# An antibody Fv against the HopJ type III effector protein

The target was a bacterial HopJ type III effector protein, possibly a single domain of it: MAQSLLAQLKDGSAKFADVLAFIEARYQHTPTAFQNGTQLNAATENQGSAKVFSFAKIEGLNAENTLSLFAEHYASVLATPEATDHQNIRQFMQNGWDGIKFEGDALTAR

The starting binder was an antibody Fv: VH: EVQLVQSGAEVKKPGASVKVSCKASGYSAFFYPMYWVRQAPGQGLEWIGEIAAYLDITNFNEKFKSRATLTVDTSTSTAYLELSSLRSEDTAVYYCARQFGRSYWGQGTLVTVSS VL: DIQMTQSPSSLSASVGDRVTITCKASQNIDSALAWFQQKPGKAPKGLIRSASKLESGVPSRFSGSGSGTDFTLTISSLQPEDFATYYCQQLKSPPRTFGQGTKVEIK

Structure prediction before any mutation:
């Protein structure tokens, strides 16, 4: 399921909006709070990240492939090592899956 | 803990190429870009370029762009710098480094270019 | 390209002195500046990241300040082991340029 999306990310033909569209076509999203290292995300915050992390966990993706789902946002983080934006990406780079805790299921299969 | 261990010293003739390796240990070493830096004898630090292996993105100092190639072999956790068309002014110690949060540096690789 | 200018290029100081090294960027780099120490024959060692954040294991006598274009590294009480060359580097954008270096000699 995720293989075609990862291939498009690798060749540069997919953007973050395409990742979200891919997930939304296959899963119903429920706004859900989650902790990611030191970043605390309310159910009203950062739900694009909630979708990515929940999808990656369902698909059993490793940390490399999970980071790739952030597409141009991961590239922006790599270009700006001292910036403080995109904390969900930066925290996952530091802590991996061990730092992720959801308060419920953000995605359910359609 | 990230550790960067580089290949040994090289002696090359002008016009040859050199390929310096940088083996990374530590779980997430390639989540971050690998930088390459050199230092000619008695000179300061000079940034060569960077590679973000998981996105296949490279950036180069324009000075080196036509002669330098950066690659990563994720199966061996090894980054490579290849520099072609060597000249005597390429004589330097070459470093790999990760400079994202805490910095980690390889021990350096001396490349000597002489006829 | 962002040019990084350090001053002074060298200095001599006594143990216990307060030492200040400056670094100026040719354009705004926010706080995306790192400081490194390098001893002869060794790889550089990180001291300061994000202009003012001390790296783990670095003695508290080292401090960094500044933002925008003007940055300072301070050694509050120079020790014999602080004989080294110090470099700043901007991390705002590629190429990630270094300053020319400042050699600190202990008298």
């Amino acid at each position: 399921m995720a293989q075609s999306l990862l291939a498009q990310l690798k060749d540069g033909s997919a953007k973050f909006a395409d990742v979200l569209a891919f997930i939304e076509a296959r899963y119903q999203h429920t706004p859900t709070a989650f902790q990611n290292g030191t970043q605390l995300n309310a159910a009203t915050e950062n739900q694009g990240s909630a979708k990515v992390f929940s999808f990656a966990k369902i698909e059993g993706l490793n940390a490399e492939n999970t980071l790739s789902l952030f597409a141009e946002h991961y590239a922006s983080v790599l270009a700006t090592p001292e910036a403080t934006d995109h904390q969900n990406i930066r925290q996952f780079m530091q802590n991996g899956w061990d730092g992720i805790k959801f308060e419920g299921d953000a995605l359910t299969a359609r | 803990e990230v550790q960067l261990v580089q290949s040994g010293a090289e002696v090359k003739k002008p016009g040859a190429s050199v390929k310096v390796s940088c083996k990374a240990s530590g779980y997430s070493a390639f989540f971050y870009p690998m930088y390459w830096v050199r230092q000619a004898p008695g000179q300061g630090l000079e940034w060569i370029g960077e590679i973000a292996a998981y996105l296949d993105i490279t950036n180069f100092n324009e000075k080196f762009k036509s002669r330098a190639t950066l690659t990563v072999d994720t199966s061996t956790s090894t980054a490579y710098l290849e520099l072609s068309s060597l000249r005597s002014e390429d004589t330097a110690v070459y470093y790999c480094a990760r400079q994202f949060g805490r910095s980690y540096w390889g021990q350096g690789t001396l490349v000597t270019v002489s006829s | 390209d962002i040019q990084m200018t350090q001053s002074p290029s060298s200095l001599s100081a006594s143990v216990g002195d307060r030492v200040t090294i400056t670094c100026k960027a040719s354009q705004n780099i926010d706080s995306a500046l790192a400081w490194f120490q390098q001893k002869p024959g060794k790889a550089p060692k990180g001291l300061i990241r994000s202009a003012s954040k001390l790296e783990s294991g670095v003695p508290s006598r080292f401090s960094g300040s500044g933002s925008g274009t003007d940055f300072t590294l301070t050694i509050s009480s120079l020790q014999p082991e602080d004989f080294a060359t110090y470099y700043c580097q901007q991390l705002k954008s590629p190429p990630r340029t270094f300053g020319q270096g400042t050699k600190v000699e202990i008298k």

Numbering runs sequentially along each chain, without an antibody numbering scheme. Binder residues carry the label VH or VL, and unlabelled residues belong to the target. Nothing here was measured in an experiment: both the structures and the effects on binding are computational predictions.

The site was a mostly helical surface with a loop at one side. In the starting model, VH Phe31 lay against Ala63, Leu67 and Met93 and made a backbone hydrogen bond to Tyr74. VH Tyr32 packed on Met93 and hydrogen-bonded to its backbone, while VH Pro33 met Leu78. From CDR-H2, VH Tyr54 and VH Leu55 covered Glu64, Tyr74 and Ala75, and from CDR-H3, VH Phe100 rested on Val77, Leu78, Pro81 and Met93. The light chain gathered around Glu82 in the loop, with VL Arg96 hydrogen-bonding to the backbone of nearby Ala79.

A script chose the substitutions, and each step was built on the running best and compared with it.

## The hydrophobic patch and the Glu82 loop

Step 1 changed VH Phe100 to Leu, which was expected to reduce affinity sharply. The phenyl ring had spanned Val77, Leu78, Pro81 and Met93, and with leucine the binder could no longer be placed with confidence. Leucine is also hydrophobic, so the likely lesson is that this patch needs the breadth of a flat ring. The starting design stayed in place.

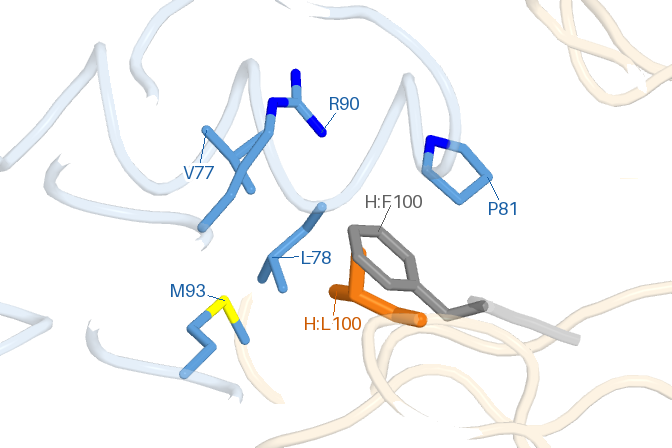
VH Phe100 to Leu beside Val77, Leu78, Pro81, Arg90 and Met93, with the old side chain in gray, the new one in orange and target residues in blue. Here and below, any dashes link polar atoms that lie close in one sampled model; only those that persist from model to model count as bonds in the text.

In step 2, VL Ala32 to Tyr was expected to enhance affinity. Alanine had reached only Glu82, whereas tyrosine packed against both Glu82 and Ala83. The ring probably covered a stretch of loop that a methyl group left open, with a polar tip suited to these exposed surroundings. This design became the running best.

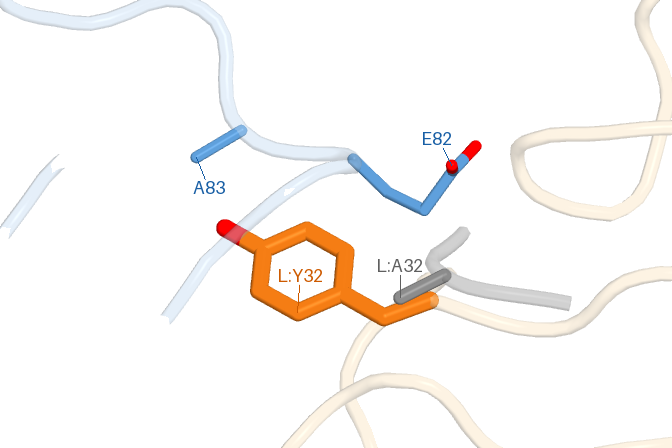
VL Ala32 to Tyr next to Glu82 and Ala83.

Step 3 combined VH Tyr35 to His with VL Arg96 to Gln, and a large reduction in affinity was expected. VH Tyr35 had only grazed Pro81, while VL Arg96 had bonded to the Ala79 backbone. The variant had no reliable pose. Glutamine is shorter than arginine and uncharged, so it may have failed to hold that bond, but this step could not separate the two substitutions. Both were dropped.

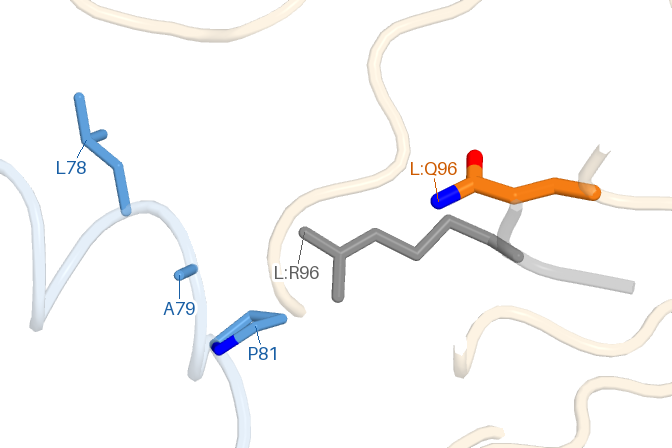
VL Arg96 to Gln with Leu78, Ala79 and Pro81.

## Aromatic side chains around Met93, Pro81 and Glu82

VH Tyr32 to Leu, in step 4, was expected to reduce affinity. Both side chains packed on Met93, and the tyrosine's hydrogen bond from the starting model was already absent in the running best. Nearby, VH Phe31 traded Ala63 for Glu64, and VH Phe100 picked up Arg90. A ring may support this region better than a branched side chain, though the contacts offered no clear cause. Tyrosine was retained.

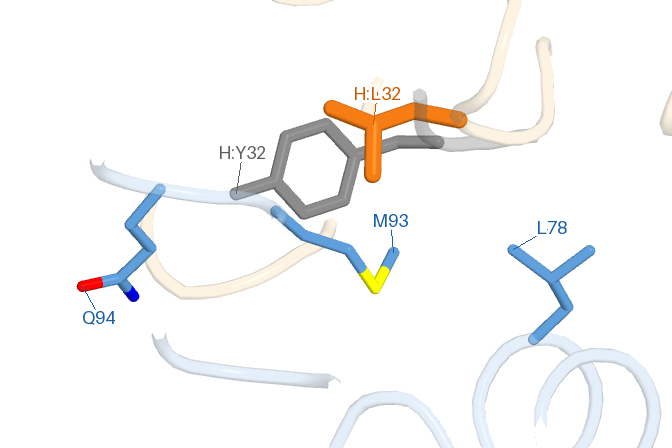
VH Tyr32 to Leu among Leu78, Met93 and Gln94.

Step 5 took VL Tyr32 to Leu and was expected to reduce affinity greatly. The tyrosine had lain on Glu82 and Ala83, but the leucine variant yielded no trustworthy complex. Since even alanine had allowed a pose, lost size alone could not account for this. A branched, wholly nonpolar group may simply fit badly beside the glutamate. The running best was unchanged.

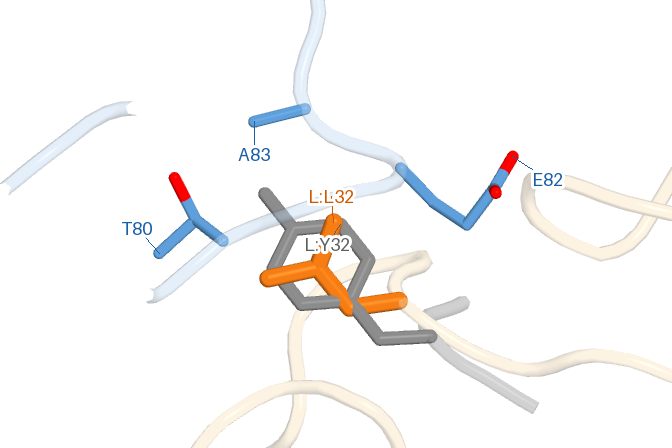
VL Tyr32 to Leu near Thr80, Glu82 and Ala83.

For step 6, VH Tyr35 to Asp, the expectation was reduced affinity. The tyrosine's faint contact with Pro81 disappeared, and VH Phe31 lost Met93 while gaining Glu64. This position usually lies near the junction of VH and VL, where a large ring can support the binding loops and a small charged group is costly to bury. Such an indirect role would also fit step 3. The aspartate was not kept.

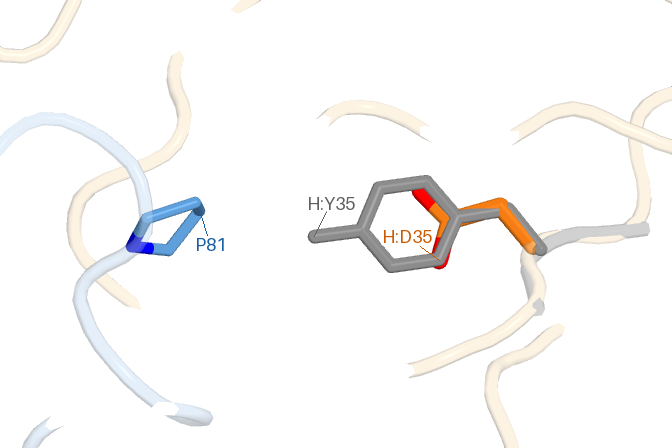
VH Tyr35 to Asp near Pro81.

Step 7 removed just a hydroxyl, changing VL Tyr32 to Phe, and was expected to reduce affinity. Phenylalanine still packed on Glu82 and Ala83, but the binder's pose shifted. Tyrosine had now outranked alanine, leucine and phenylalanine here, which suggested that both ring and hydroxyl mattered, although no hydrogen bond from that hydroxyl to the target was seen. It stayed in the running best.

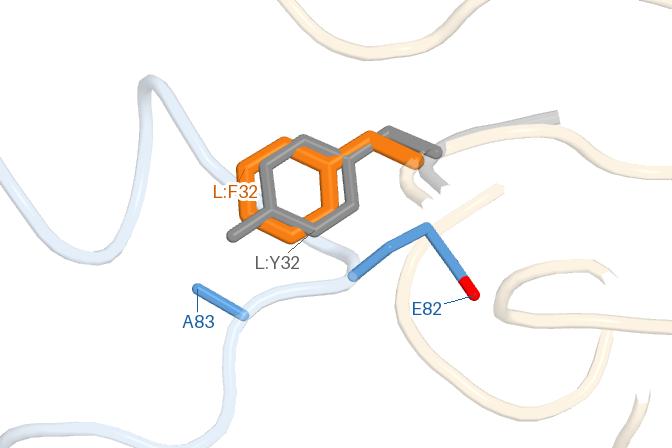
VL Tyr32 to Phe against Glu82 and Ala83.

## The heavy-chain rim and the helical face

In step 8, VH Ser28 to Thr was expected to leave affinity about the same. Either residue only brushed Met93, so the extra methyl group apparently found nothing useful to cover. Serine remained.

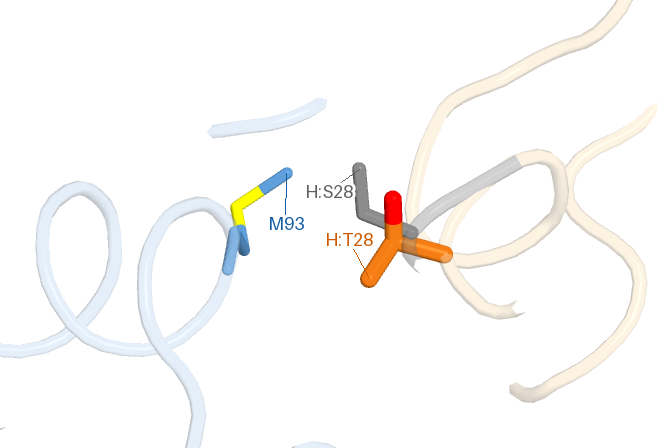
VH Ser28 to Thr near Met93.

Little change in affinity was expected from step 9 either, which replaced VH Asp56 with Val. Both residues made only glancing contact with Lys10, while VH Phe31 gained Glu64 and VH Leu55 lost Leu78. An aspartate near a lysine can look like a valuable charge pair, but the indifference to valine suggested that this one contributed little. The substitution was not carried forward.

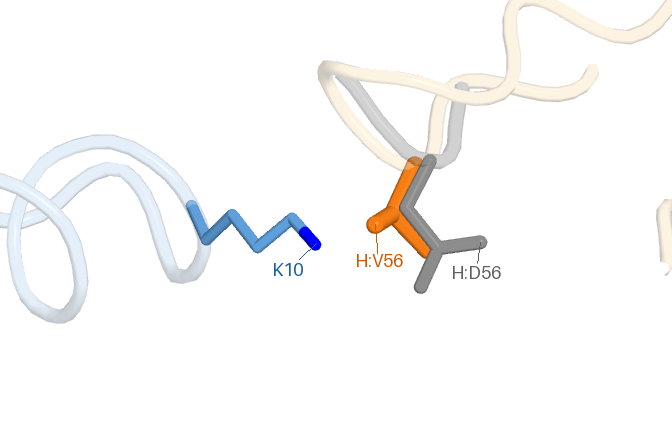
VH Asp56 to Val beside Lys10.

Step 10 paired VH Leu55 to Trp with VH Phe100 to Ile and was expected to reduce affinity severely. VH Leu55 had fitted against Tyr74, Ala75 and Leu78, and VH Phe100 had covered its hydrophobic patch, but no dependable pose emerged for the variant. Tryptophan may have crowded the helix. However, step 1 had shown that losing the phenyl ring could be enough, so the tryptophan's own effect remained unknown. Neither was adopted.

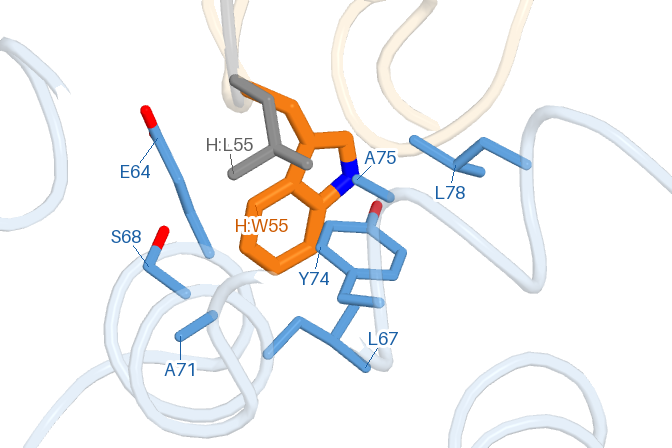
VH Leu55 to Trp, with the variant laid onto the earlier pose, near Glu64, Leu67, Ser68, Ala71, Tyr74, Ala75 and Leu78.

With VH Tyr27 to His in step 11, affinity was expected to hold roughly steady. Tyrosine had packed on Gly96, and histidine made no lasting contact with the target. That peripheral contact therefore seemed dispensable, but with nothing gained, the running best kept its tyrosine.

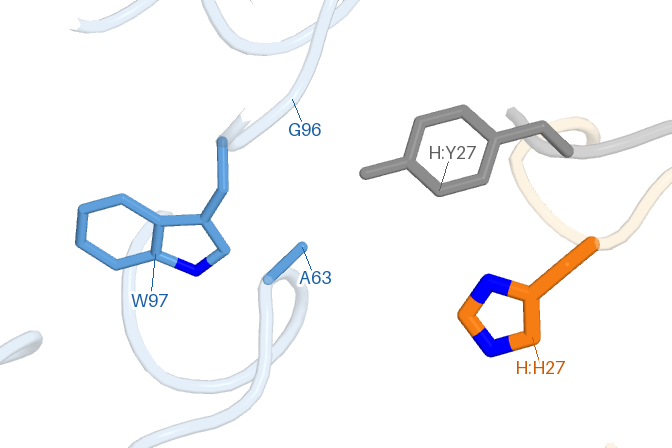
VH Tyr27 to His near Ala63, Gly96 and Trp97.

Step 12 made two substitutions, VH Tyr32 to His and VH Phe100 to Ile, which together were expected to reduce affinity steeply. The histidine still packed on Met93. The isoleucine, by contrast, had left Val77, Leu78, Pro81 and Met93 and merely skimmed Gln94. This fitted the other aliphatic replacements of VH Phe100, though a contribution from the histidine could not be excluded. The pair was discarded.

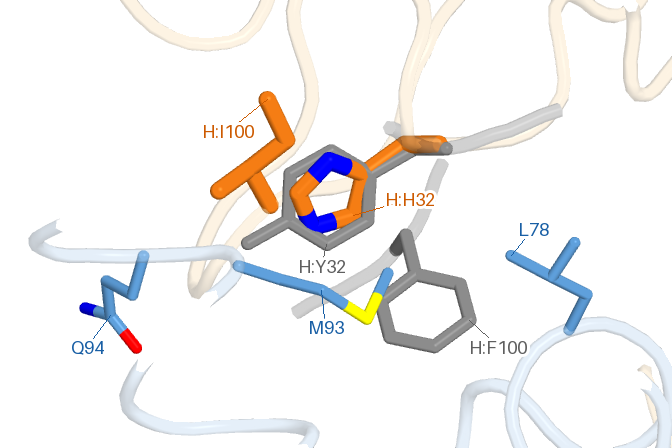
VH Phe100 to Ile and VH Tyr32 to His, with the old binder laid onto the new pose, near Leu78, Met93 and Gln94.

## CDR-L3 and CDR-H1 along the helices

VL Lys92 to Tyr, in step 13, was expected to reduce affinity. Lysine had made marginal contact with Ala79, and tyrosine was just as marginal against Ala79 and Thr80. VH Phe31 again picked up Glu64, a contact that had accompanied both neutral and unfavorable steps. These changes did not explain the outcome, although losing a positive charge on the side facing Glu82 might have mattered. Lysine stayed.

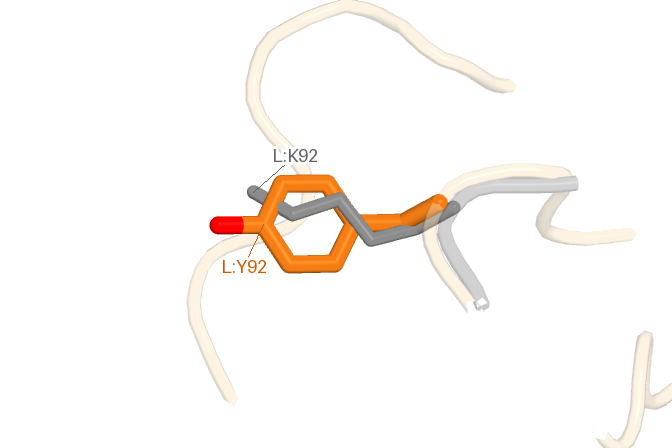
VL Lys92 to Tyr, with no target residue close enough to be drawn.

Step 14 changed VH Phe31 to Met and was expected to enhance affinity. Methionine gave up Ala63 but kept the packing on Leu67 and Met93 and the backbone hydrogen bond to Tyr74. Around it, VH Ser28 gained packing and a hydrogen bond with Glu64, and VH Leu55 exchanged Leu78 for Ser68. A slimmer, flexible side chain plausibly let the loops settle more comfortably against the helices. This became the running best.

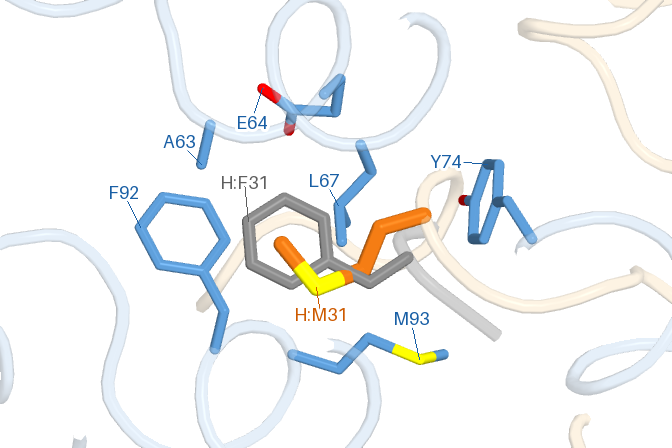
VH Phe31 to Met among Ala63, Glu64, Leu67, Tyr74, Phe92 and Met93.

A large reduction in affinity was expected from step 15, VL Arg96 to Tyr. Arginine had packed on Ala79 and bonded to its backbone, whereas tyrosine scarcely reached Ala79 and Pro81. The pose moved: VH Met31 lost Met93, VH Tyr54 lost Glu64 and VH Leu55 lost Ser68, and new packing on Tyr74 and Leu78 did not compensate. Together with step 3, this suggested that arginine's long, charged hydrogen-bond donor helped fix the binder's orientation. Arginine was retained.

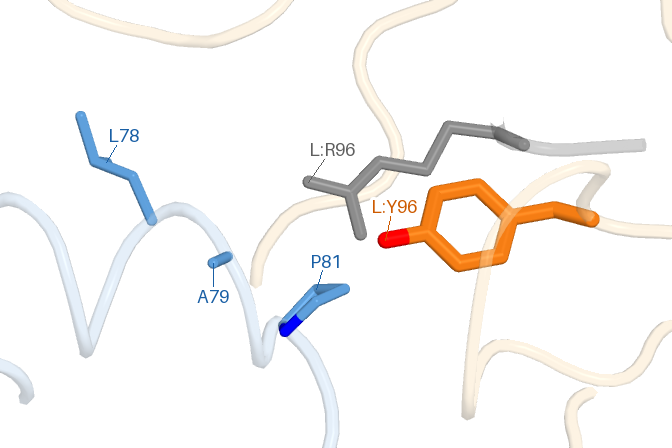
VL Arg96 to Tyr beside Leu78, Ala79 and Pro81.

Step 16 combined VH Pro33 to Leu with VL Pro94 to Arg and was expected to enhance affinity. The leucine packed on Leu78 as the proline had, and the arginine lightly touched Ala79, where its predecessor had no stable contact. VH Asp56 swapped its packing on Lys10 for a backbone-to-backbone hydrogen bond and also packed on Asp11. VH Ile57 reached Ala75, while VH Ser28 lost its contacts with Glu64. Replacing the prolines may have let the loops reseat, but neither substitution was tested alone, so the credit belonged to the pair. Both entered the running best.

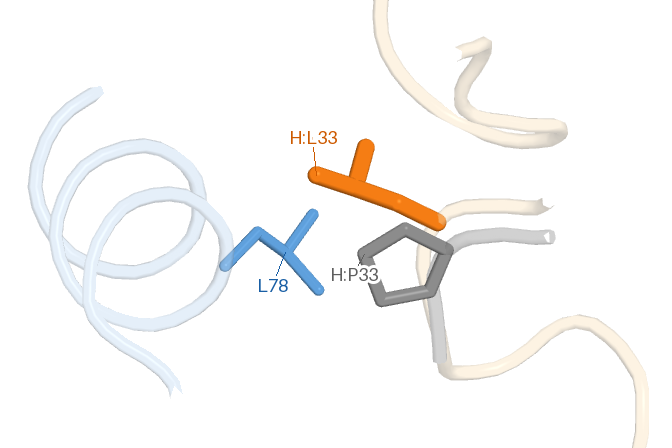
VH Pro33 to Leu against Leu78.

## The resulting interface

The best design overall came from step 16: VH: EVQLVQSGAEVKKPGASVKVSCKASGYSAFMYLMYWVRQAPGQGLEWIGEIAAYLDITNFNEKFKSRATLTVDTSTSTAYLELSSLRSEDTAVYYCARQFGRSYWGQGTLVTVSS VL: DIQMTQSPSSLSASVGDRVTITCKASQNIDSYLAWFQQKPGKAPKGLIRSASKLESGVPSRFSGSGSGTDFTLTISSLQPEDFATYYCQQLKSRPRTFGQGTKVEIK

It carried VH Phe31 to Met, VH Pro33 to Leu, VL Ala32 to Tyr and VL Pro94 to Arg. Its modelled interface was confident, and its affinity was expected to be greatly enhanced over the start. In that model, Glu82 also formed a salt bridge with the framework residue VL Arg49 and a hydrogen bond with VL Ser50.

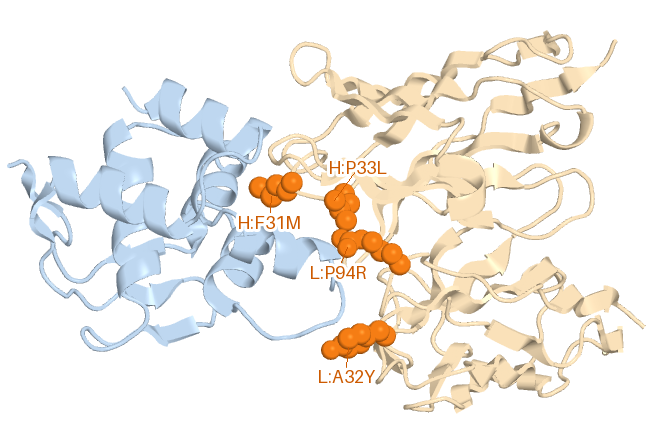
The whole final complex, with the target in pale blue, the binder in pale orange and the side chains that differ from the start as orange spheres.

## What this target wants from a binder

The predictions favored a broad aromatic ring at VH 100 over Val77, Pro81 and Met93, and arginine at VL 96 to hold the Ala79 backbone. At VL 32 they favored tyrosine, hydroxyl included, against Glu82 and Ala83, with polar and basic neighbors around the glutamate. On the helices, flexible methionine at VH 31 suited Leu67 and Met93 better than phenylalanine. Leucine at VH 33, lying on Leu78, was favored in combination with arginine at VL 94.

The predictions argued against aliphatic replacements at VH 100, VH 32 and VL 32, against giving up VL Arg96, and against aspartate at VH 35 or tyrosine at VL 92. The rim positions VH 27, 28 and 56 tolerated the substitutions tried, with no expected gain in affinity.